The starting design is an 81-residue helical minibinder that lays its fourth and fifth helices across the strands and adjoining loops of a DUF6265 domain-containing protein.

Target: MKKYLFLIFLSVLIISCKNNTQAEQIQKEVVVKNYDKINQLNWLIGTWTNETDGEYSQETWSKENDSTYTGFSFVEVNGKPEQALTMALEEKENNLLLSFLKVDEKNPKPYTLTLISSEEGKFVFDNQNIDFPEKVIYTNPAKDSLHTWIEVEIEGEPTKTDFYFTRK

Starting binder: SEEEFRRAFEEFERLAPTLSEEEILEFARFFIRFPLELPEAASLLMRKVGDRRVRRRIRRIILREGPKRPILVFLIYIAML

Structure prediction before any mutation:
């Protein structure tokens, strides 16, 4: 009887060492984060331009870190700057968020949309607001082409406003 | 015509707390007649009107009945954030 109690104690010590190793590996695995939603938008990094009838716009995207892209946009009309804003793409808690902020505001109120679909390279961001349903869509129809648009549903009828950019 | 815009803009800024919903919407319909100034007017409308349902009706008028040039629509959309 005492002989078997000694063997049981020895087995418990071995298990304890393995459990520490497994716990450490589990913690490492949890810390290593894969940001596969935002990585699908790596093509967006760069500078994009549009010019139509004296109206010039530019949208620039940069990688801030593994989970975050930052963007800056401005519009000129007849050579005069009219508006500027900052944008962000952030992957957190398994969501990809698109946010817009006005540059000139001291206390900015971000407008945030959530990625709801990315099938066939069509990245659909939804504001999830039943009172004013809005979607912002980003697509890369060719290597140097950005086609983005805004969809607004007004009493069950969609409206669409398209923006076509070329890579600088 | 720029004088007409500025007069209406200042009138709305002063009167907004006393205006009815329908009066607010009539200002919005007037402002869409001035495409280059519309981003400024849209911003004023959003600052002065707190009721979500009325804000939704304003946005609908501007986006549906307003100018359709993509760059102006982008400026107007930003102004309504």
């Amino acid at each position: 009887m005492k002989k078997y109690l000694f063997l049981i104690f020895l087995s418990v010590l071995i298990i304890s060492c393995k459990n520490n190793t497994q716990a450490e590996q589990i913690q490492k695995e949890v810390v290593v984060k894969n940001y596969d939603k935002i990585n699908q938008l790596n093509w967006l990094i760069g500078t994009w331009t549009n010019e139509t009838d004296g109206e010039y716009s530019q949208e620039t995207w940069s990688k801030e870190n593994d989970s975050t892209y930052t963007g800056f946009s401005f519009v000129e009309v007849n050579g005069k700057p009219e508006q500027a804003l900052t944008m962000a793409l952030e992957e957190k808690e398994n969501n990809l968020l698109l946010s817009f902020l006005k540059v000139d505001e001291k206390n900015p109120k971000p407008y945030t949309l959530t990625l709801i679909s990315s099938e066939e390279g069509k990245f659909v961001f939804d504001n999830q607001n039943i009172d004013f349903p809005e979607k912002v869509i980003y697509t890369n129809p060719a290597k140097d082409s950005l086609h983005t648009w805004i969809e607004v549903e007004i009493e069950g009828e969609p409206t669409k406003t398209d923006f076509y950019f070329t890579r600088k | 015509s720029e004088e007409e815009f500025r007069r209406a803009f200042e009138e709305f800024e002063r009167l907004a707390p006393t205006l009815s919903e329908e009066e607010i919407l009539e200002f919005a319909r007037f402002f869409i007649r001035f495409p280059l100034e519309l981003p400024e007017a849209a911003s004023l409308l959003m600052r002065k009107v707190g009721d979500r349902r009325v804000r939704r009706r304003i946005r609908r008028i501007i986006l549906r009945e307003g100018p359709k040039r993509p760059i102006l629509v982008f400026l107007i959309y930003i102004a309504m954030l």

On the binder's helix 4, arginines pair with the target's Asp131, Glu155 and Glu157, while Leu63 rests on target Val152. Helix 5 presents mostly nonpolar side chains, with binder Phe74 against the target's Leu85 and Phe163. All structures and mutation effects here are computed predictions, not measurements.

In the first round, will the target be bound less tightly after Leu36Phe?

Result: No, about equally tightly, by prediction. On helix 3, binder Leu36 only grazes target Val77, whereas the larger ring lies against target Glu55 and Val77. Helix 5 gains some contacts and loses others, and the starting design remains the parent sequence.

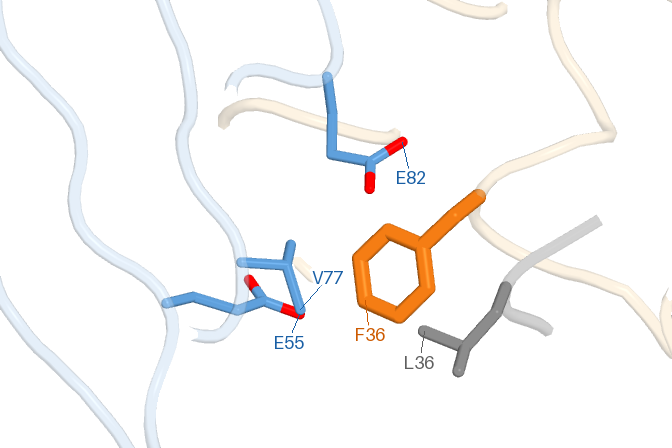
Leu36Phe beside target Glu55, Val77 and Glu82, with the old side chain gray, the new one orange and target residues blue. These views use one predicted model apiece and draw its polar contacts as dashes; the text counts only contacts that most of the models share.

How does Arg60Lys + Arg64Leu + Ile71Ala change affinity for the target?

Result: It is predicted to raise it. On helix 4, Lys60 preserves the salt bridge to target Glu155, while Leu64 trades one with target Glu157 for packing on target Ile154. On helix 5, Ala71 still meets target Glu55 but no longer Val75. No single mutation can take the credit, and all three enter the parent sequence.

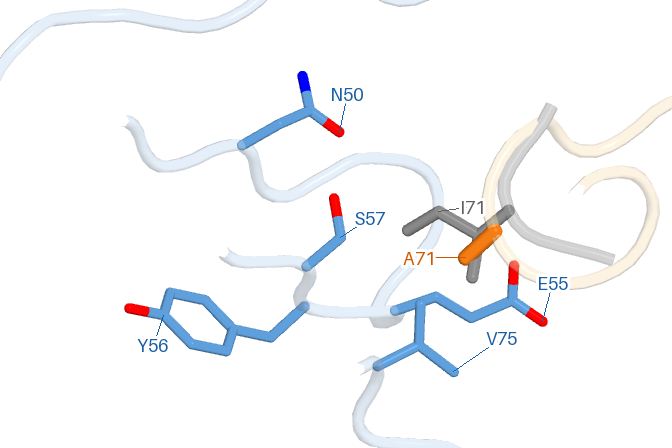
Ile71Ala among target Glu55, Ser57 and Val75.

What does Leu81Phe do to binding?

Result: It is expected to impair it. The binder's last residue keeps its contact with target Tyr111 and adds target Phe132, but the binder shifts. The contacts alone do not explain the decline, and leucine stays.

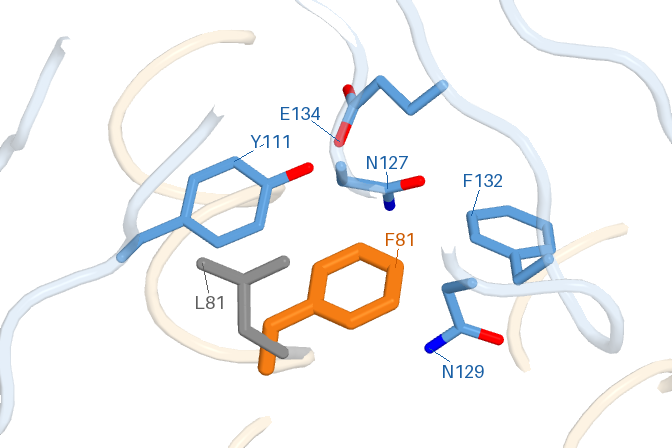
Leu81Phe near target Tyr111 and Phe132, with the old binder laid onto the new pose.

Will the target be held less tightly after Leu63Lys?

Result: Yes, far less tightly, as modelled. Leu63, on helix 4, sits against the target's Val152 and Ile154; with lysine, the binder cannot be placed reliably. Burying a charge against this nonpolar patch is probably costly, and the mutation is dropped.

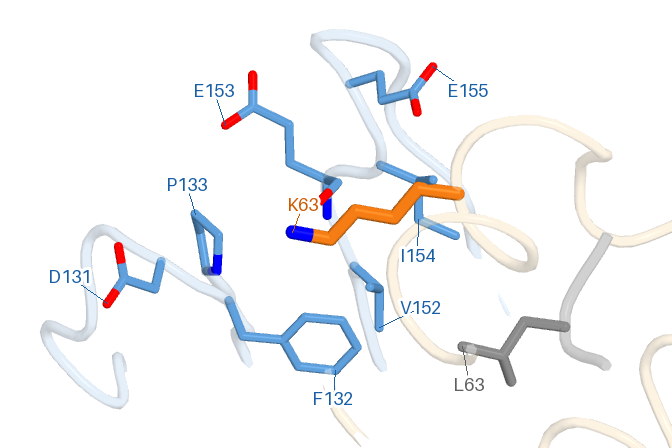
Leu63Lys near target Val152 and Ile154, with the variant laid onto the earlier pose.

How does Arg52Tyr + Tyr77Phe + Ile78Met affect affinity?

Result: It lowers the predicted affinity. On helix 4, Tyr52 touches target Asp131 but cannot replace arginine's salt bridge. On helix 5, position 77 exchanges target Val152 for Tyr111 and Glu134, and Met78 adds target Phe100. The lost charge pair may outweigh the added packing, though the effects cannot be separated. The parent sequence stands.

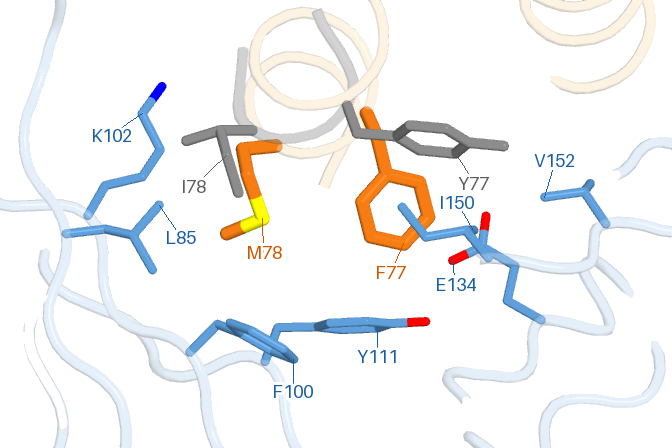
Tyr77Phe + Ile78Met among target Leu85, Phe100, Tyr111 and Ile150.

What happens to binding with Leu36Gly + Lys60Leu + Leu63Ala?

Result: Modelled binding is severely impaired, and no dependable arrangement emerges. Binder Leu36 was only brushing the target, but Lys60 supplied the charge for target Glu155, and Leu63 covered target Val152 and Ile154. Removing both charge and bulk plausibly loosens helix 4, while glycine may destabilize helix 3. None is kept.

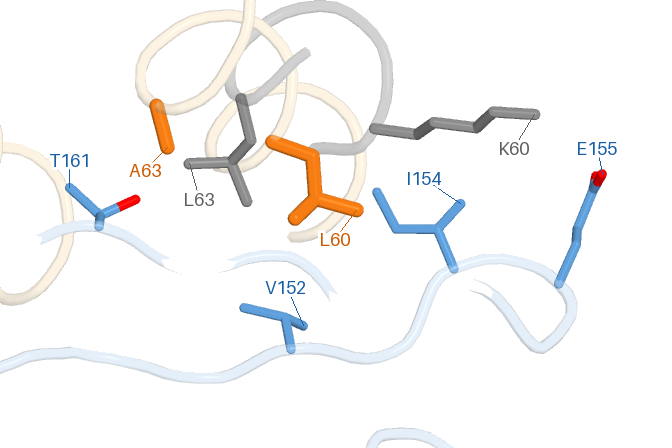
Lys60Leu + Leu63Ala beside target Val152, Ile154 and Glu155.

Will Arg59Leu loosen the binder's hold?

Result: Yes, the predicted hold is weaker. Arg59, on helix 4, lies against target Phe132, whereas leucine finds no lasting partner. The binder shifts, and its Arg52 loses the salt bridge to target Asp131. Arginine's reach and flat, charged tip may suit the aromatic ring better, and it stays.

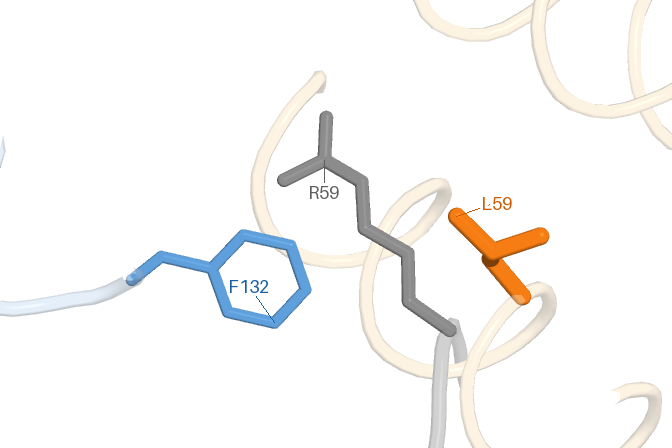
Arg59Leu next to target Phe132.

How does Arg69Asn change affinity?

Result: It raises the computed affinity. In the loop before helix 5, Arg69 touches target Asp53 and pairs with target Glu55. Asparagine instead hydrogen-bonds to that glutamate's backbone and meets target Val75. The binder shifts, giving up some contacts but bringing its Pro70 onto target Asn50 and Phe165. The shorter side chain may let this end of the helix settle closer. Asn69 joins the parent sequence.

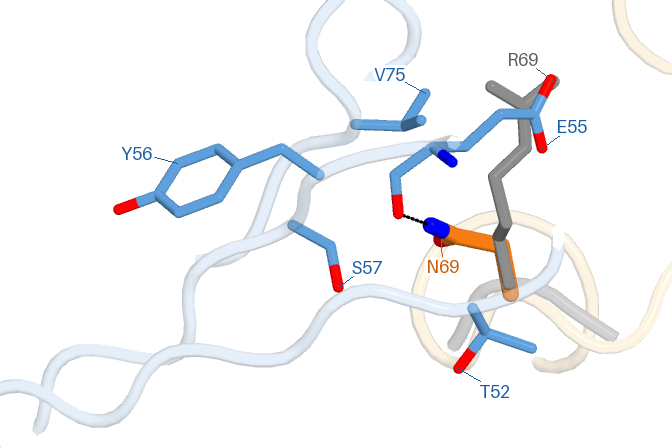
Arg69Asn near target Thr52, Glu55 and Val75, with the old binder laid onto the new pose.

What does Leu36Phe do to binding in this new parent sequence?

Result: It leaves predicted binding about unchanged. Binder Leu36 now rests on target Val77 and makes a backbone hydrogen bond to target Gln83. Phenylalanine keeps the first contact and swaps the second for packing on target Val75, apparently an even trade. Leucine remains.

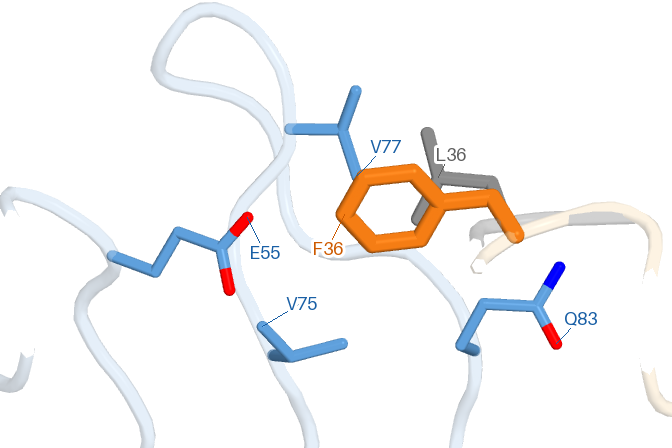
Leu36Phe among target Val75, Val77 and Gln83.

Will the target be bound less tightly after Leu64Arg + Ala71Pro?

Result: No, more tightly, by prediction. Binder position 64 leaves target Ile154 and regains its salt bridge to Glu157, while binder Arg56 and Lys60 gain bridges to target Glu155 and Glu157, respectively. Where Ala71 met only the target's Phe74, Pro71 also reaches its Ser57, Ser73 and Val75. Proline is well tolerated in a helix's first turn and may stiffen it here. Either mutation could drive the gain, and both are carried forward.

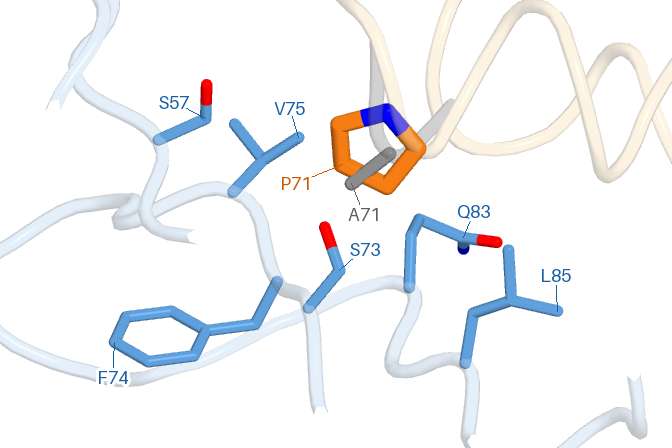
Ala71Pro against target Ser57, Ser73, Phe74 and Val75.

How does Asn69Glu alter affinity?

Result: It sharply lowers the expected affinity. Binder Asn69 now hydrogen-bonds to target Glu55 and the backbone of target Thr52. Glutamate hardly reaches Glu55, and the binder sits differently. Its side chain cannot donate hydrogen bonds and brings one negative charge toward another, which probably explains the loss. Asparagine stays.

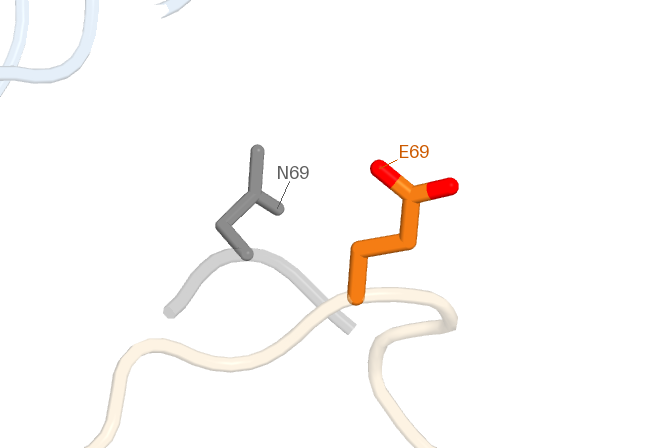
Asn69Glu, with the old binder laid onto the new pose and no target residue near enough to draw.

What does Arg52Leu + Lys68Tyr + Leu75Glu do to binding?

Result: It greatly impairs modelled binding, leaving no trustworthy placement. The binder's loop residue Lys68 was only skimming the target, but Arg52 paired with target Asp131, and Leu75, on helix 5, nestled against target Gln83, Leu85 and Lys102. Glutamate may be hard to bury there even beside a lysine, though no one mutation can be blamed. All are discarded.

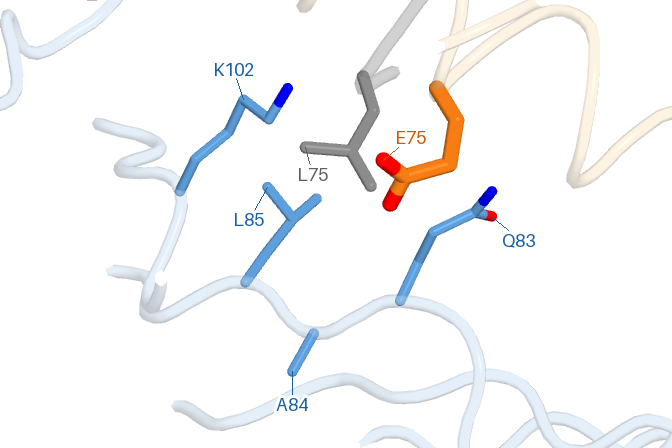
Leu75Glu beside target Gln83, Leu85 and Lys102.

Will the grip be weaker after Lys60Ile + Val73Met + Phe74Tyr?

Result: Yes, it is predicted to be far weaker. Binder Ile60 keeps target Ile154 but forfeits the bridges to Glu155 and Glu157, and binder Met73 only grazes target Phe163, where valine packed. Binder Phe74 occupied a pocket formed by target Leu85, Phe100, Val136, Ile150 and Phe163. In the shifted complex, tyrosine leaves most of these and hydrogen-bonds to target Glu59 and Ser73, suggesting that its hydroxyl is unwelcome in that oily pocket. The parent sequence stands.

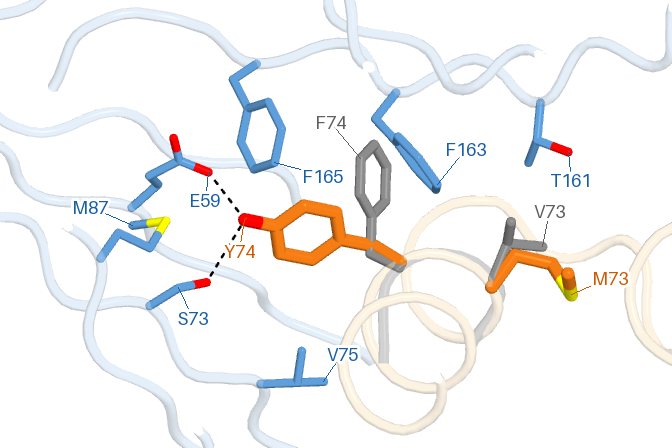
Val73Met + Phe74Tyr near target Glu59, Ser73 and Phe163, with the old binder laid onto the new pose.

How does Asn69Thr + Pro70Ile change affinity?

Result: Computed affinity falls steeply. The binder lies differently, with Thr69 lacking asparagine's hydrogen bonds to target Thr52 and Glu55. Binder Pro70 fitted against target Asn50, Phe163 and Phe165, whereas isoleucine merely brushes Phe163. Two beta-branched residues may distort the entry to helix 5, and neither is kept.

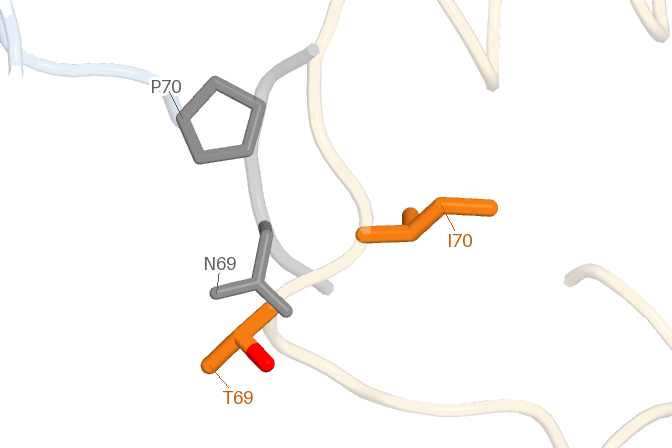
Asn69Thr + Pro70Ile, with the old binder laid onto the new pose and no target residue close enough to show.

What does Arg52Glu + Leu63Tyr + Tyr77Trp do to binding?

Result: Predicted binding is about unchanged, although the binder sits differently. Its Glu52 loses target Asp131. Its Trp77 moves to target Gln83 and Lys102, abandoning tyrosine's packing site and hydrogen bonds to target Asn127 and the Phe132 backbone. Binder Tyr63 may compensate: it keeps target Phe132 and Val152, adds Ile150, and hydrogen-bonds to target Thr159 and Thr161. The parent sequence is retained.

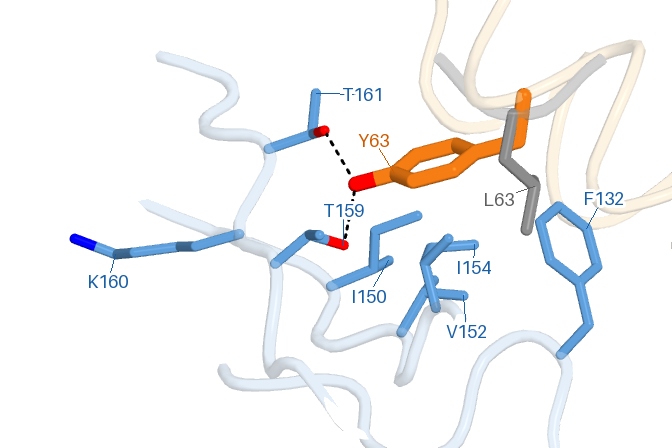
Leu63Tyr among target Phe132, Val152, Thr159 and Thr161.

Will the target be held less tightly after Leu36Asn + Tyr77Val + Leu81Met?

Result: Yes, less tightly, as modelled. Binder Asn36 loses target Val77 and scarcely meets Gln83. Binder Val77 touches only target Phe132, lacking the ring and hydroxyl that engaged target Tyr111, Glu134 and Asn127. Binder Met81 adds target Phe132, apparently too little to compensate. Nothing from this round is kept.

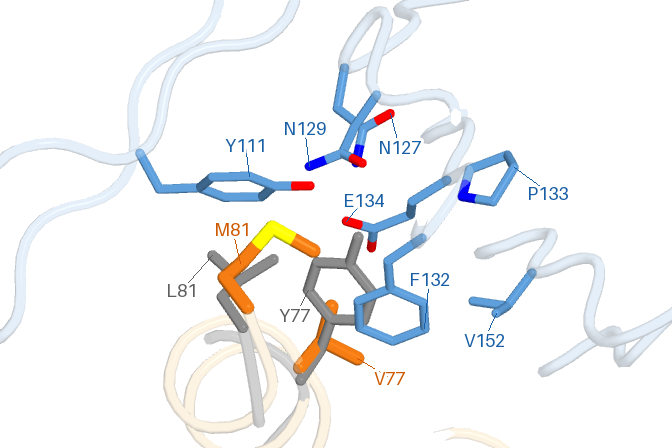
Tyr77Val + Leu81Met near target Tyr111, Asn127 and Phe132.

How does Arg64Pro + Asn69Gln + Tyr77Phe affect affinity?

Result: It greatly lowers the predicted affinity, and no convincing complex forms. Pro64 removes the charge facing target Glu157 and may disrupt helix 4. Binder Gln69 may be too long for asparagine's hydrogen bonds, and Phe77 lacks the hydroxyl for target Asn127. Any of these could contribute, and the parent sequence stays.

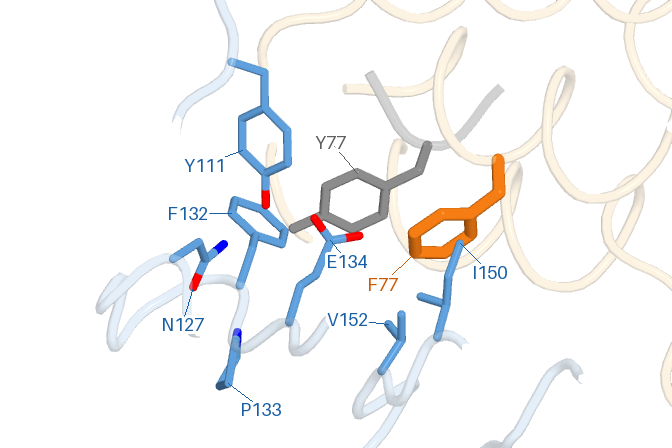
Tyr77Phe among target Tyr111, Asn127, Phe132 and Glu134.

The best design overall is therefore the one from round ten, with a confidently modelled interface and far better predicted binding than the start. Its net change is Arg60Lys + Arg69Asn + Ile71Pro, since position 64 has returned to arginine.

Final binder: SEEEFRRAFEEFERLAPTLSEEEILEFARFFIRFPLELPEAASLLMRKVGDRRVRRRIRKIILREGPKNPPLVFLIYIAML

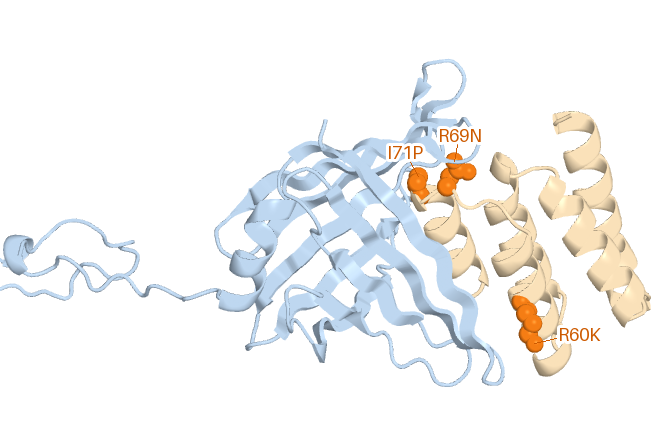
The whole final complex, with the target pale blue, the binder pale orange and side chains that differ from the start as orange spheres.

So what does this target want? Along the binder's helix 4, the predictions favor positive side chains at 52, 56, 60 and 64, facing target Asp131, Glu155 and Glu157. They favor arginine at 59 against target Phe132, and a sizeable uncharged residue at 63 over target Val152: leucine, or possibly tyrosine.

At the entry to helix 5, they favor Asn69 for hydrogen bonding, the only improvement traced to a single mutation, followed by prolines at 70 and 71 against the target's strands. Further along, they favor binder Phe74 in the nonpolar pocket, Leu75 against target Leu85, and Tyr77 for both packing and hydrogen bonds, though the evidence for these and the prolines comes from combined mutations. Position 36 accepts leucine or phenylalanine.

The predictions disfavor lysine at 63, glutamate at 69, leucine at 59 and phenylalanine at 81. Less certainly, they argue against removing the charge at 60, adding one at 75, putting a hydroxyl on 74 or placing proline within helix 4.